# Mutational analysis of a minibinder against a PemK/MazF family toxin

The target was the type II toxin-antitoxin system PemK/MazF family toxin from *Treponema primitia*.

Target sequence: MKPFDIFVAYISWKTGGKRRPVLMISTGDNNGPTASAAYGFGITTQYANKSETIKAKYYKIVDWKLAGLEKQSYVDTVRLLKLPPDVVSKAKPIGKLTQEDIEFLIAFLEK

Starting binder sequence: MDARFTRAQALLALRILRRAFRRYRAAIAAGEEADDVDDDDSPEEIYEIFEYLLSFLASRLGLDFDEIF

Predicted starting complex, target first:
């Protein structure tokens, strides 16, 4: 699992959970290949029904097909997710962001 | 050296996380809420995660803490 890979993981809340794509940004302590959690942003298709404040924080993926996604998708940059090691071990890789989308995401966040 | 992260990848991750943290702090200060039904983590817990990752990546890259924050 490498930075900017996209994988499907089960994301739990106190009242439930769902499987959703996650853009991996970093691991934690890397003392060994199985040592740490992953940290990343959720990916969602739910854009049109969001407030303008929320939409301003969603990065629109340009090459979503090449990234392994099935429809127009957005990186939710509002909230950083921590995925525990057992969730990471069960995650299913589906792709990775293209280089262009990585560069656009950085520009999106740096303005 | 960690084979999972090149120096270039670590620098990109650091740039992303630094800006994401700044934007998150601004959103909390403005009273904005996430619309993702994910409300298990307090802002303090999320701040701790950002600070941990930024310190971790800075250390791996050999950067001064003051250079990233």
């Amino acid at each position: 699992m490498k930075p900017f890979d996209i994988f499907v993981a089960y994301i739990s809340w106190k009242t439930g959970g769902k499987r959703r794509p996650v853009l991996m940004i970093s691991t934690g302590d890397n003392n060994g290949p199985t040592a740490s959690a992953a940290y990343g942003f959720g990916i969602t298709t739910q854009y049109a029904n969001k407030s303008e404040t929320i939409k301003a924080k969603y990065y629109k993926i340009v090459d979503w097909k090449l990234a392994g996604l099935e429809k127009q998708s957005y990186v939710d940059t509002v909230r950083l997710l921590k995925l525990p090691p057992d969730v990471v071990s069960k995650a299913k890789p589906i792709g990775k962001l293209t280089q262009e989308d990585i560069e656009f995401l950085i520009a999106f966040l740096e303005k | 050296m960690d084979a999972r992260f090149t120096r270039a990848q670590a620098l990109l991750a650091l740039r992303i996380l630094r800006r994401a943290f700044r934007r998150y702090r601004a959103a909390i200060a403005a009273g904005e809420e996430a619309d993702d039904v994910d409300d298990d983590d307090s802002p303090e817990e999320i701040y701790e995660i950002f600070e941990y990752l930024l310190s971790f990546l800075a250390s791996r890259l050999g950067l001064d803490f003051d250079e990233i924050f």

All structures and binding effects described here are computed predictions, not experimental measurements.

## Asp38Met and Phe56Ile

The first design combined Asp38Met, in the loop between the binder's two helices, with Phe56Ile in helix 2. Predicted affinity was much lower than for the starting binder, which served as the reference. Asp38 had lain against target Trp13 and Arg79, and Phe56 against target Gly28 and Asp29. The mutant could not be placed reliably, so the cause remained unresolved.

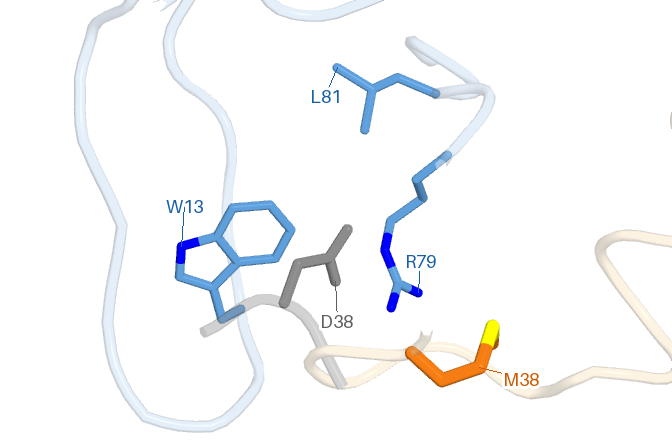
Asp38Met overlaid on the reference pose, with the old side chain gray, the new one orange, and target Trp13, Arg79 and Leu81 blue. Here and below, any dashes link polar atoms that lie close in one sampled model; some don't hold up in repeat predictions, and the text doesn't count them.

## Arg19Gly and Leu53Phe

Arg19Gly in helix 1 and Leu53Phe in helix 2 together lowered predicted affinity. Glycine gave up the arginine's hydrogen bonds to the backbone of target Leu109, Glu110 and Lys111, while phenylalanine spread beyond target Tyr39 onto Ser26, Thr27 and Gly28. Either glycine's poor helix propensity or crowding by the ring may have been responsible.

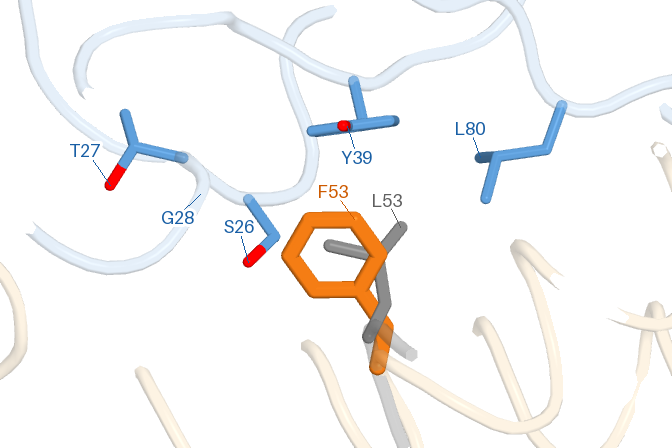
Leu53Phe beside target Ser26, Thr27, Gly28 and Tyr39.

## Leu12Val and Asp38Leu

With Leu12Val and Asp38Leu, predicted affinity fell sharply, and no reliable binding mode emerged. The first mutation shortened a helix 1 side chain that had rested on target Phe4. The second again made position 38 hydrophobic, hinting that its acid mattered, although neither mutation was tested alone.

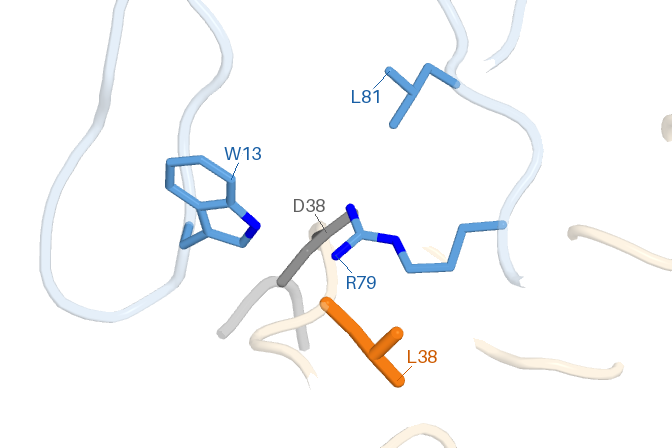
Asp38Leu with target Trp13, Arg79 and Leu81.

## Arg19Asp

Arg19Asp left predicted affinity essentially unchanged and was not adopted. Aspartate still touched target Leu109 and Glu110, but lost the backbone hydrogen bonds and brought its negative charge close to that glutamate. The arginine's bonds therefore seemed dispensable, though a new salt bridge from binder Asp39 to target Arg79 may have compensated.

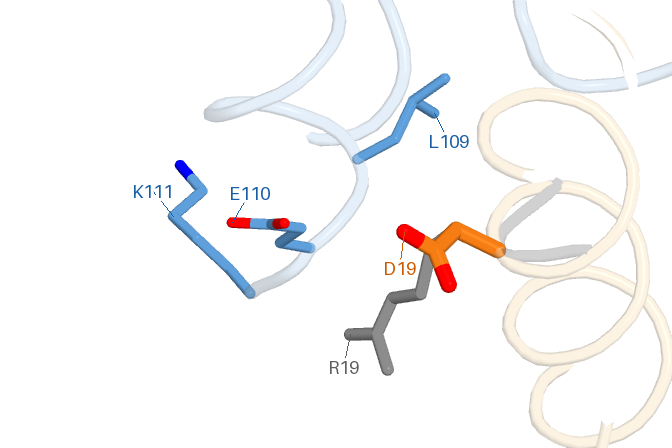
Arg19Asp near target Leu109, Glu110 and Lys111.

## Ala34Leu and Asp40Pro

Two mutations in the central loop, Ala34Leu and Asp40Pro, raised predicted affinity, and this design became the reference. Leucine settled against target Val78, which alanine had only grazed. Proline stayed on target Trp13 but gave up the contacts with target Lys14. Added hydrophobic contact and a stiffer loop were both plausible contributors.

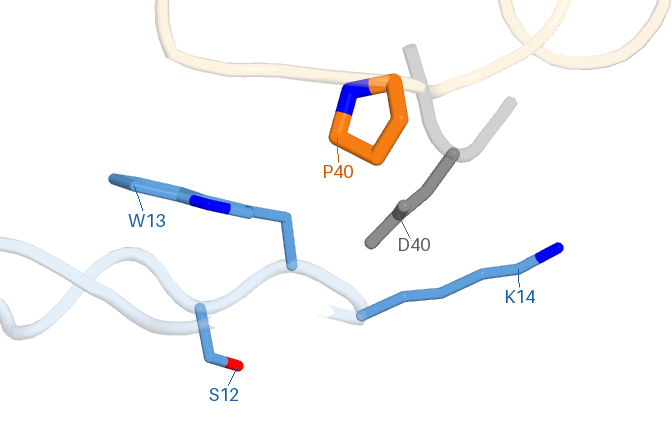
Asp40Pro alongside target Ser12, Trp13 and Lys14.

## Ile49Glu and Leu53Ala

The helix 2 pair Ile49Glu and Leu53Ala gave about the same predicted affinity, so the reference stood. Glutamate lost the isoleucine's contact with target Leu80 but hydrogen-bonded to target Tyr39, and alanine still reached that tyrosine. The new polar bond may have offset the reduced hydrophobic packing.

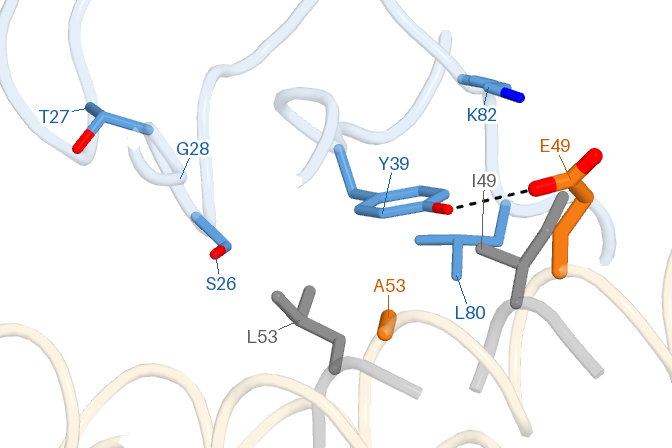
Ile49Glu and Leu53Ala with target Ser26, Tyr39, Leu80 and Lys82.

## Arg19Asn and Phe56Tyr

Introducing Arg19Asn and Phe56Tyr made no clear difference to predicted affinity, and neither was kept. Asparagine retained contact only with target Leu109. Tyrosine preserved the ring's packing against target Gly28 and Asp29 and added hydrogen bonds to the target backbone at Asp29 and Asn30. Exposed hydrogen bonds compete with water, which may explain why no gain appeared.

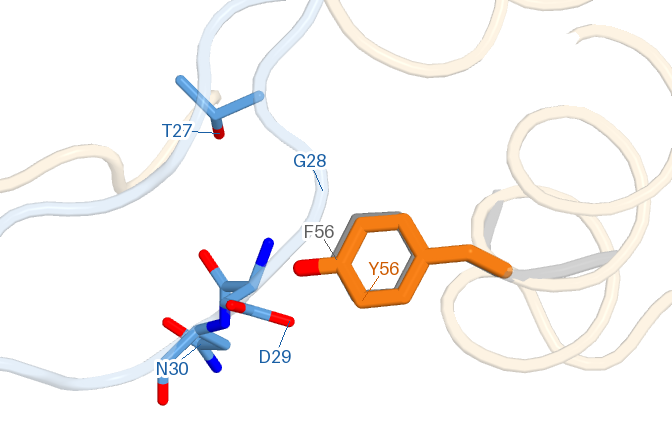
Phe56Tyr next to target Thr27, Gly28, Asp29 and Asn30.

## Leu57Phe

Leu57Phe, alone in helix 2, reduced predicted affinity. The ring pressed against target Ser26, which leucine had scarcely reached, while binder Ala13 lost contact with target Ile25 and binder Asp35 no longer packed against target Lys50. The added bulk probably disturbed how the rest of the binder was seated.

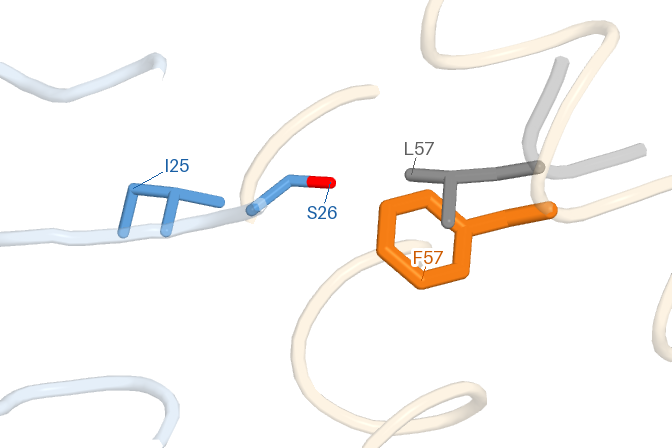
Leu57Phe beside target Ile25 and Ser26.

## Leu17Arg and Asp39Gly

For the design carrying Leu17Arg and Asp39Gly, predicted affinity was far lower, and the complex could not be modelled with confidence. Leu17 in helix 1 had lain against target Ile25 and Leu80, a hydrophobic patch likely to resist a buried charge. Glycine also removed the loop's salt bridge from position 39 to target Arg79, so either mutation could have been costly.

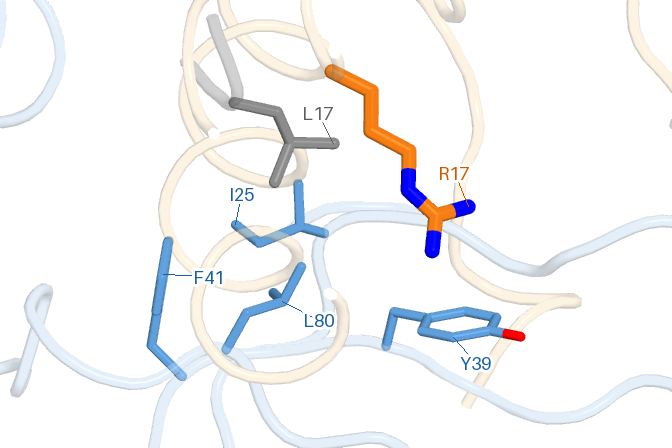
Leu17Arg overlaid on the reference pose, among target Ile25, Tyr39, Phe41 and Leu80.

## Phe5Tyr, Ala13Leu, Arg23His and Asp38Ala

Combining Phe5Tyr, Ala13Leu, Arg23His and Asp38Ala produced a large drop in predicted affinity. In the binder's N-terminal loop, tyrosine exchanged packing against target Pro3, Met24 and Ser26 for hydrogen bonds to Ser26 and Thr27. In helix 1, Leu13 extended to target Pro3, and His23 lacked the arginine's bond to the backbone of target Ala56. Ala38 forfeited salt bridges to target Lys18 and Arg20, a plausible cause that could not be separated from the others.

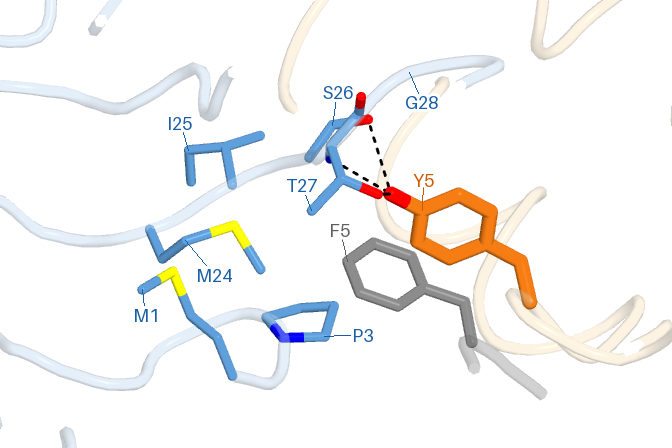
Phe5Tyr with target Pro3, Met24, Ser26 and Thr27.

## Arg23Val and Asp35Glu

After Arg23Val and Asp35Glu, predicted affinity held steady and the reference was retained. Valine contacted target Lys57 and Val78 in place of Ala56 and Leu109. Despite keeping the charge, Glu35 lost the loop aspartate's salt bridge to target Lys50 and hydrogen bond to target Tyr58. Binder Asp36 took over the salt bridge, possibly cushioning the change.

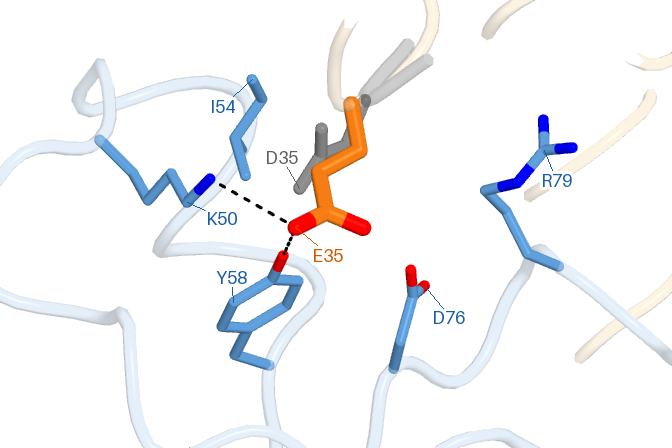
Asp35Glu near target Lys50, Ile54, Tyr58 and Arg79.

## Phe50Tyr

The single helix 2 mutation Phe50Tyr gave higher predicted affinity and was carried into the reference. Both rings rested on target Leu80, and a few packing contacts disappeared elsewhere. The gain thus traced to one added hydroxyl group, but the contacts in this model did not explain it.

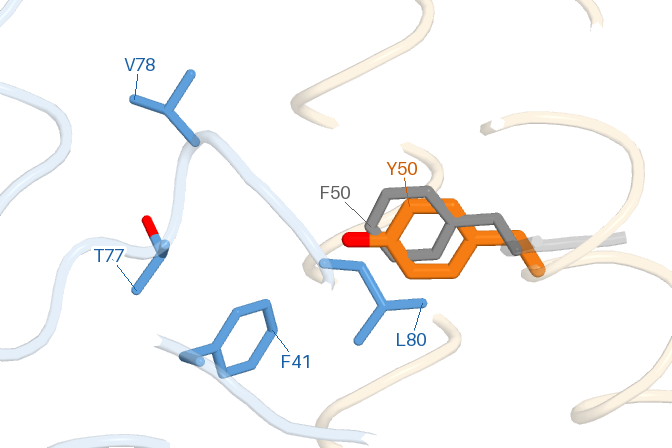
Phe50Tyr among target Phe41, Thr77, Val78 and Leu80.

## Asp36Gln, Asp38Glu, Asp39Ala and Leu53Val

With Asp36Gln, Asp38Glu, Asp39Ala and Leu53Val, predicted affinity rose, making this the new reference. Asp38 had made only glancing contact in the previous reference, whereas the longer glutamate lay against target Trp13 and formed salt bridges with target Lys18 and Arg20. Gln36 and Ala39 gave up bridges to target Lys50 and Lys14, respectively, and Val53 stayed on target Tyr39. One well-placed acid may have been worth more than three clustered ones.

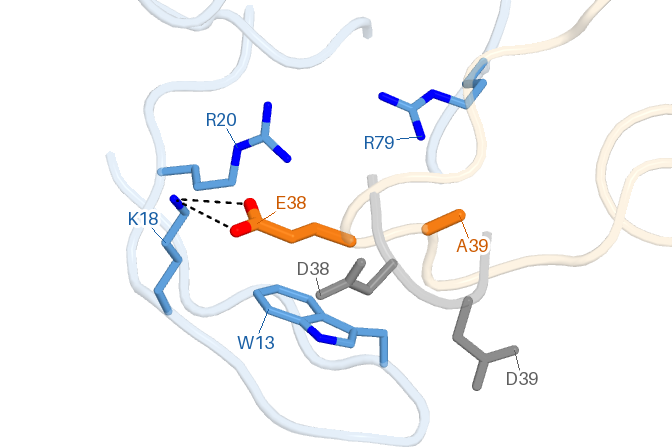
Asp38Glu and Asp39Ala, with the earlier binder overlaid on the new pose, beside target Trp13, Lys18, Arg20 and Arg79.

## Ala39Gly and Leu57Tyr

Ala39Gly and Leu57Tyr yielded a much lower predicted affinity. Both added hydrogen bonds, Gly39 through the backbone to target Arg79 and Tyr57 to target Ser26, but binder Asp35 lost its salt bridge to that arginine. An aromatic ring at position 57 had already been unfavorable alone, and glycine may have added a penalty by loosening the loop.

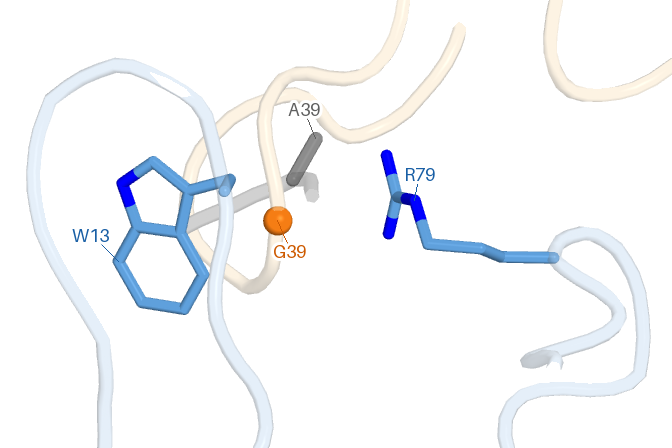
Ala39Gly with target Trp13 and Arg79.

## Arg15Glu

Reversing a helix 1 charge with Arg15Glu had no appreciable effect on predicted affinity, and the arginine was kept. Its salt bridge to target Glu110 vanished in the mutant, where glutamate found no lasting partner. That bridge apparently contributed little, or was balanced by new bonds from binder Arg19 and Arg23 to the target backbone.

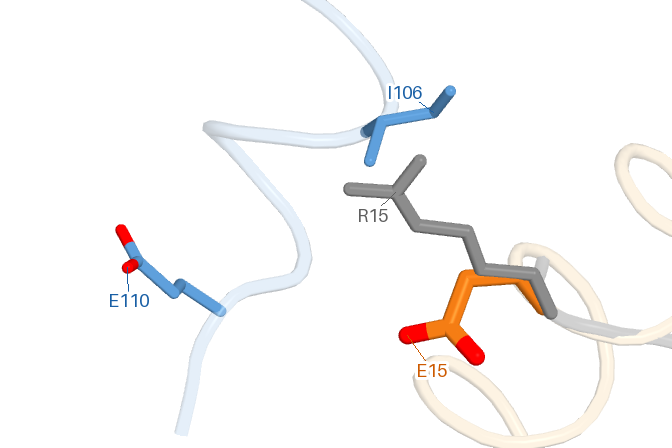
Arg15Glu near target Ile106 and Glu110.

## Phe5Ile, Leu12Glu, Ala13Met and Glu38Arg

The design with Phe5Ile, Leu12Glu, Ala13Met and Glu38Arg had lower predicted affinity than the reference. Ile5 lost the ring's broad contact with target Pro3 and Met24 through Thr27. Glu12 set a charge against target Phe4, and Met13 touched target Pro3 and Ser26 instead of Ile25. Arg38 replaced salt bridges with a positive charge near target Lys18. Any of these could have contributed.

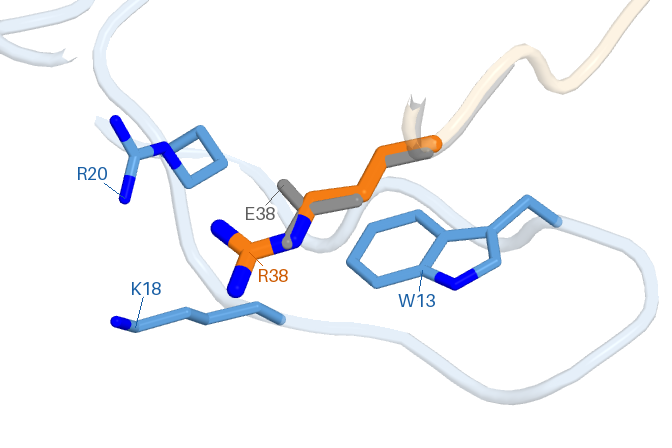
Glu38Arg beside target Trp13, Lys18 and Arg20.

## Arg4Asn, Ala13Pro, Arg19Phe and Asp35Gly

When Arg4Asn, Ala13Pro, Arg19Phe and Asp35Gly were combined, predicted affinity decreased. Binder position 4 had been peripheral, and Phe19 still lay on target Leu109 and Glu110. Gly35, however, lost the salt bridges to target Lys50 and Arg79 and the hydrogen bond to target Tyr58. That loss, or strain from proline within helix 1, offered a likely explanation.

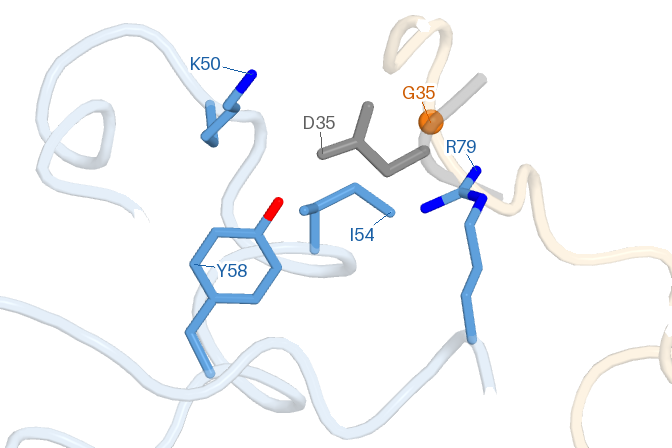
Asp35Gly with target Lys50, Ile54, Tyr58 and Arg79.

## Phe5Met and Leu17Ile

Phe5Met with Leu17Ile increased predicted affinity, and both entered the reference. Methionine kept only target Pro3 and Ser26 from the ring's wider footprint, while isoleucine held target Ile25 and Leu80 but not Phe41. Binder Val53 newly reached target Leu80. The helices may have settled more comfortably, although the contacts gave no clear reason for the gain.

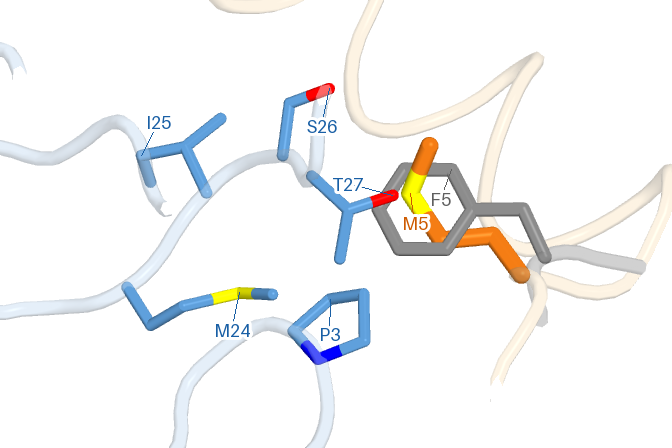
Phe5Met near target Pro3, Met24, Ile25, Ser26 and Thr27.

## The final design

This last design was the best overall, with a confidently modelled interface and much higher predicted affinity than the starting binder. It carried Phe5Met, Leu17Ile, Ala34Leu, Asp36Gln, Asp38Glu, Asp39Ala, Asp40Pro, Phe50Tyr and Leu53Val.

Final binder sequence: MDARMTRAQALLALRIIRRAFRRYRAAIAAGEELDQVEAPDSPEEIYEIYEYVLSFLASRLGLDFDEIF

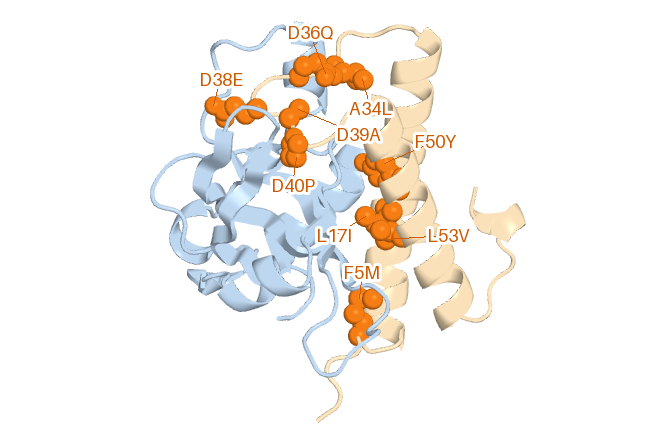
The final complex, with the target pale blue, the binder pale orange and the side chains that differ from the start as orange spheres.

## What the target favors in a binder

The predictions favored a hydrophobic face on the two helices. Binder Leu12, Ala13, Ile16 and Ile17 covered target Phe4, Ile25, Leu80 and Ile106, while binder Ile49, Tyr50 and Val53 gathered around target Tyr39 and Leu80. Tyrosine at position 50 was the only gain isolated to one mutation. In the final model it hydrogen-bonded to the backbone of target Thr77 and Val78, a possible reason for its advantage. Methionine or phenylalanine suited binder position 5, against target Pro3 and Ser26.

In the central loop, the predictions favored acids facing basic residues: binder Asp35 toward target Lys50 and Arg79, and binder Glu38 toward target Lys18 and Arg20, flanked by the binder's nonpolar Leu34 and Pro40. Acids at positions 36 and 39 were dispensable, and the arginines at 15 and 19 each tolerated charge reversal.

The predictions argued most directly against an aromatic ring at binder position 57. Evidence from combined mutations, and hence less certain, also weighed against losing the acid at 38, placing charge at 12 or 17, replacing the small alanine at 13, putting phenylalanine at 53, and introducing glycine at 19, 35 or 39.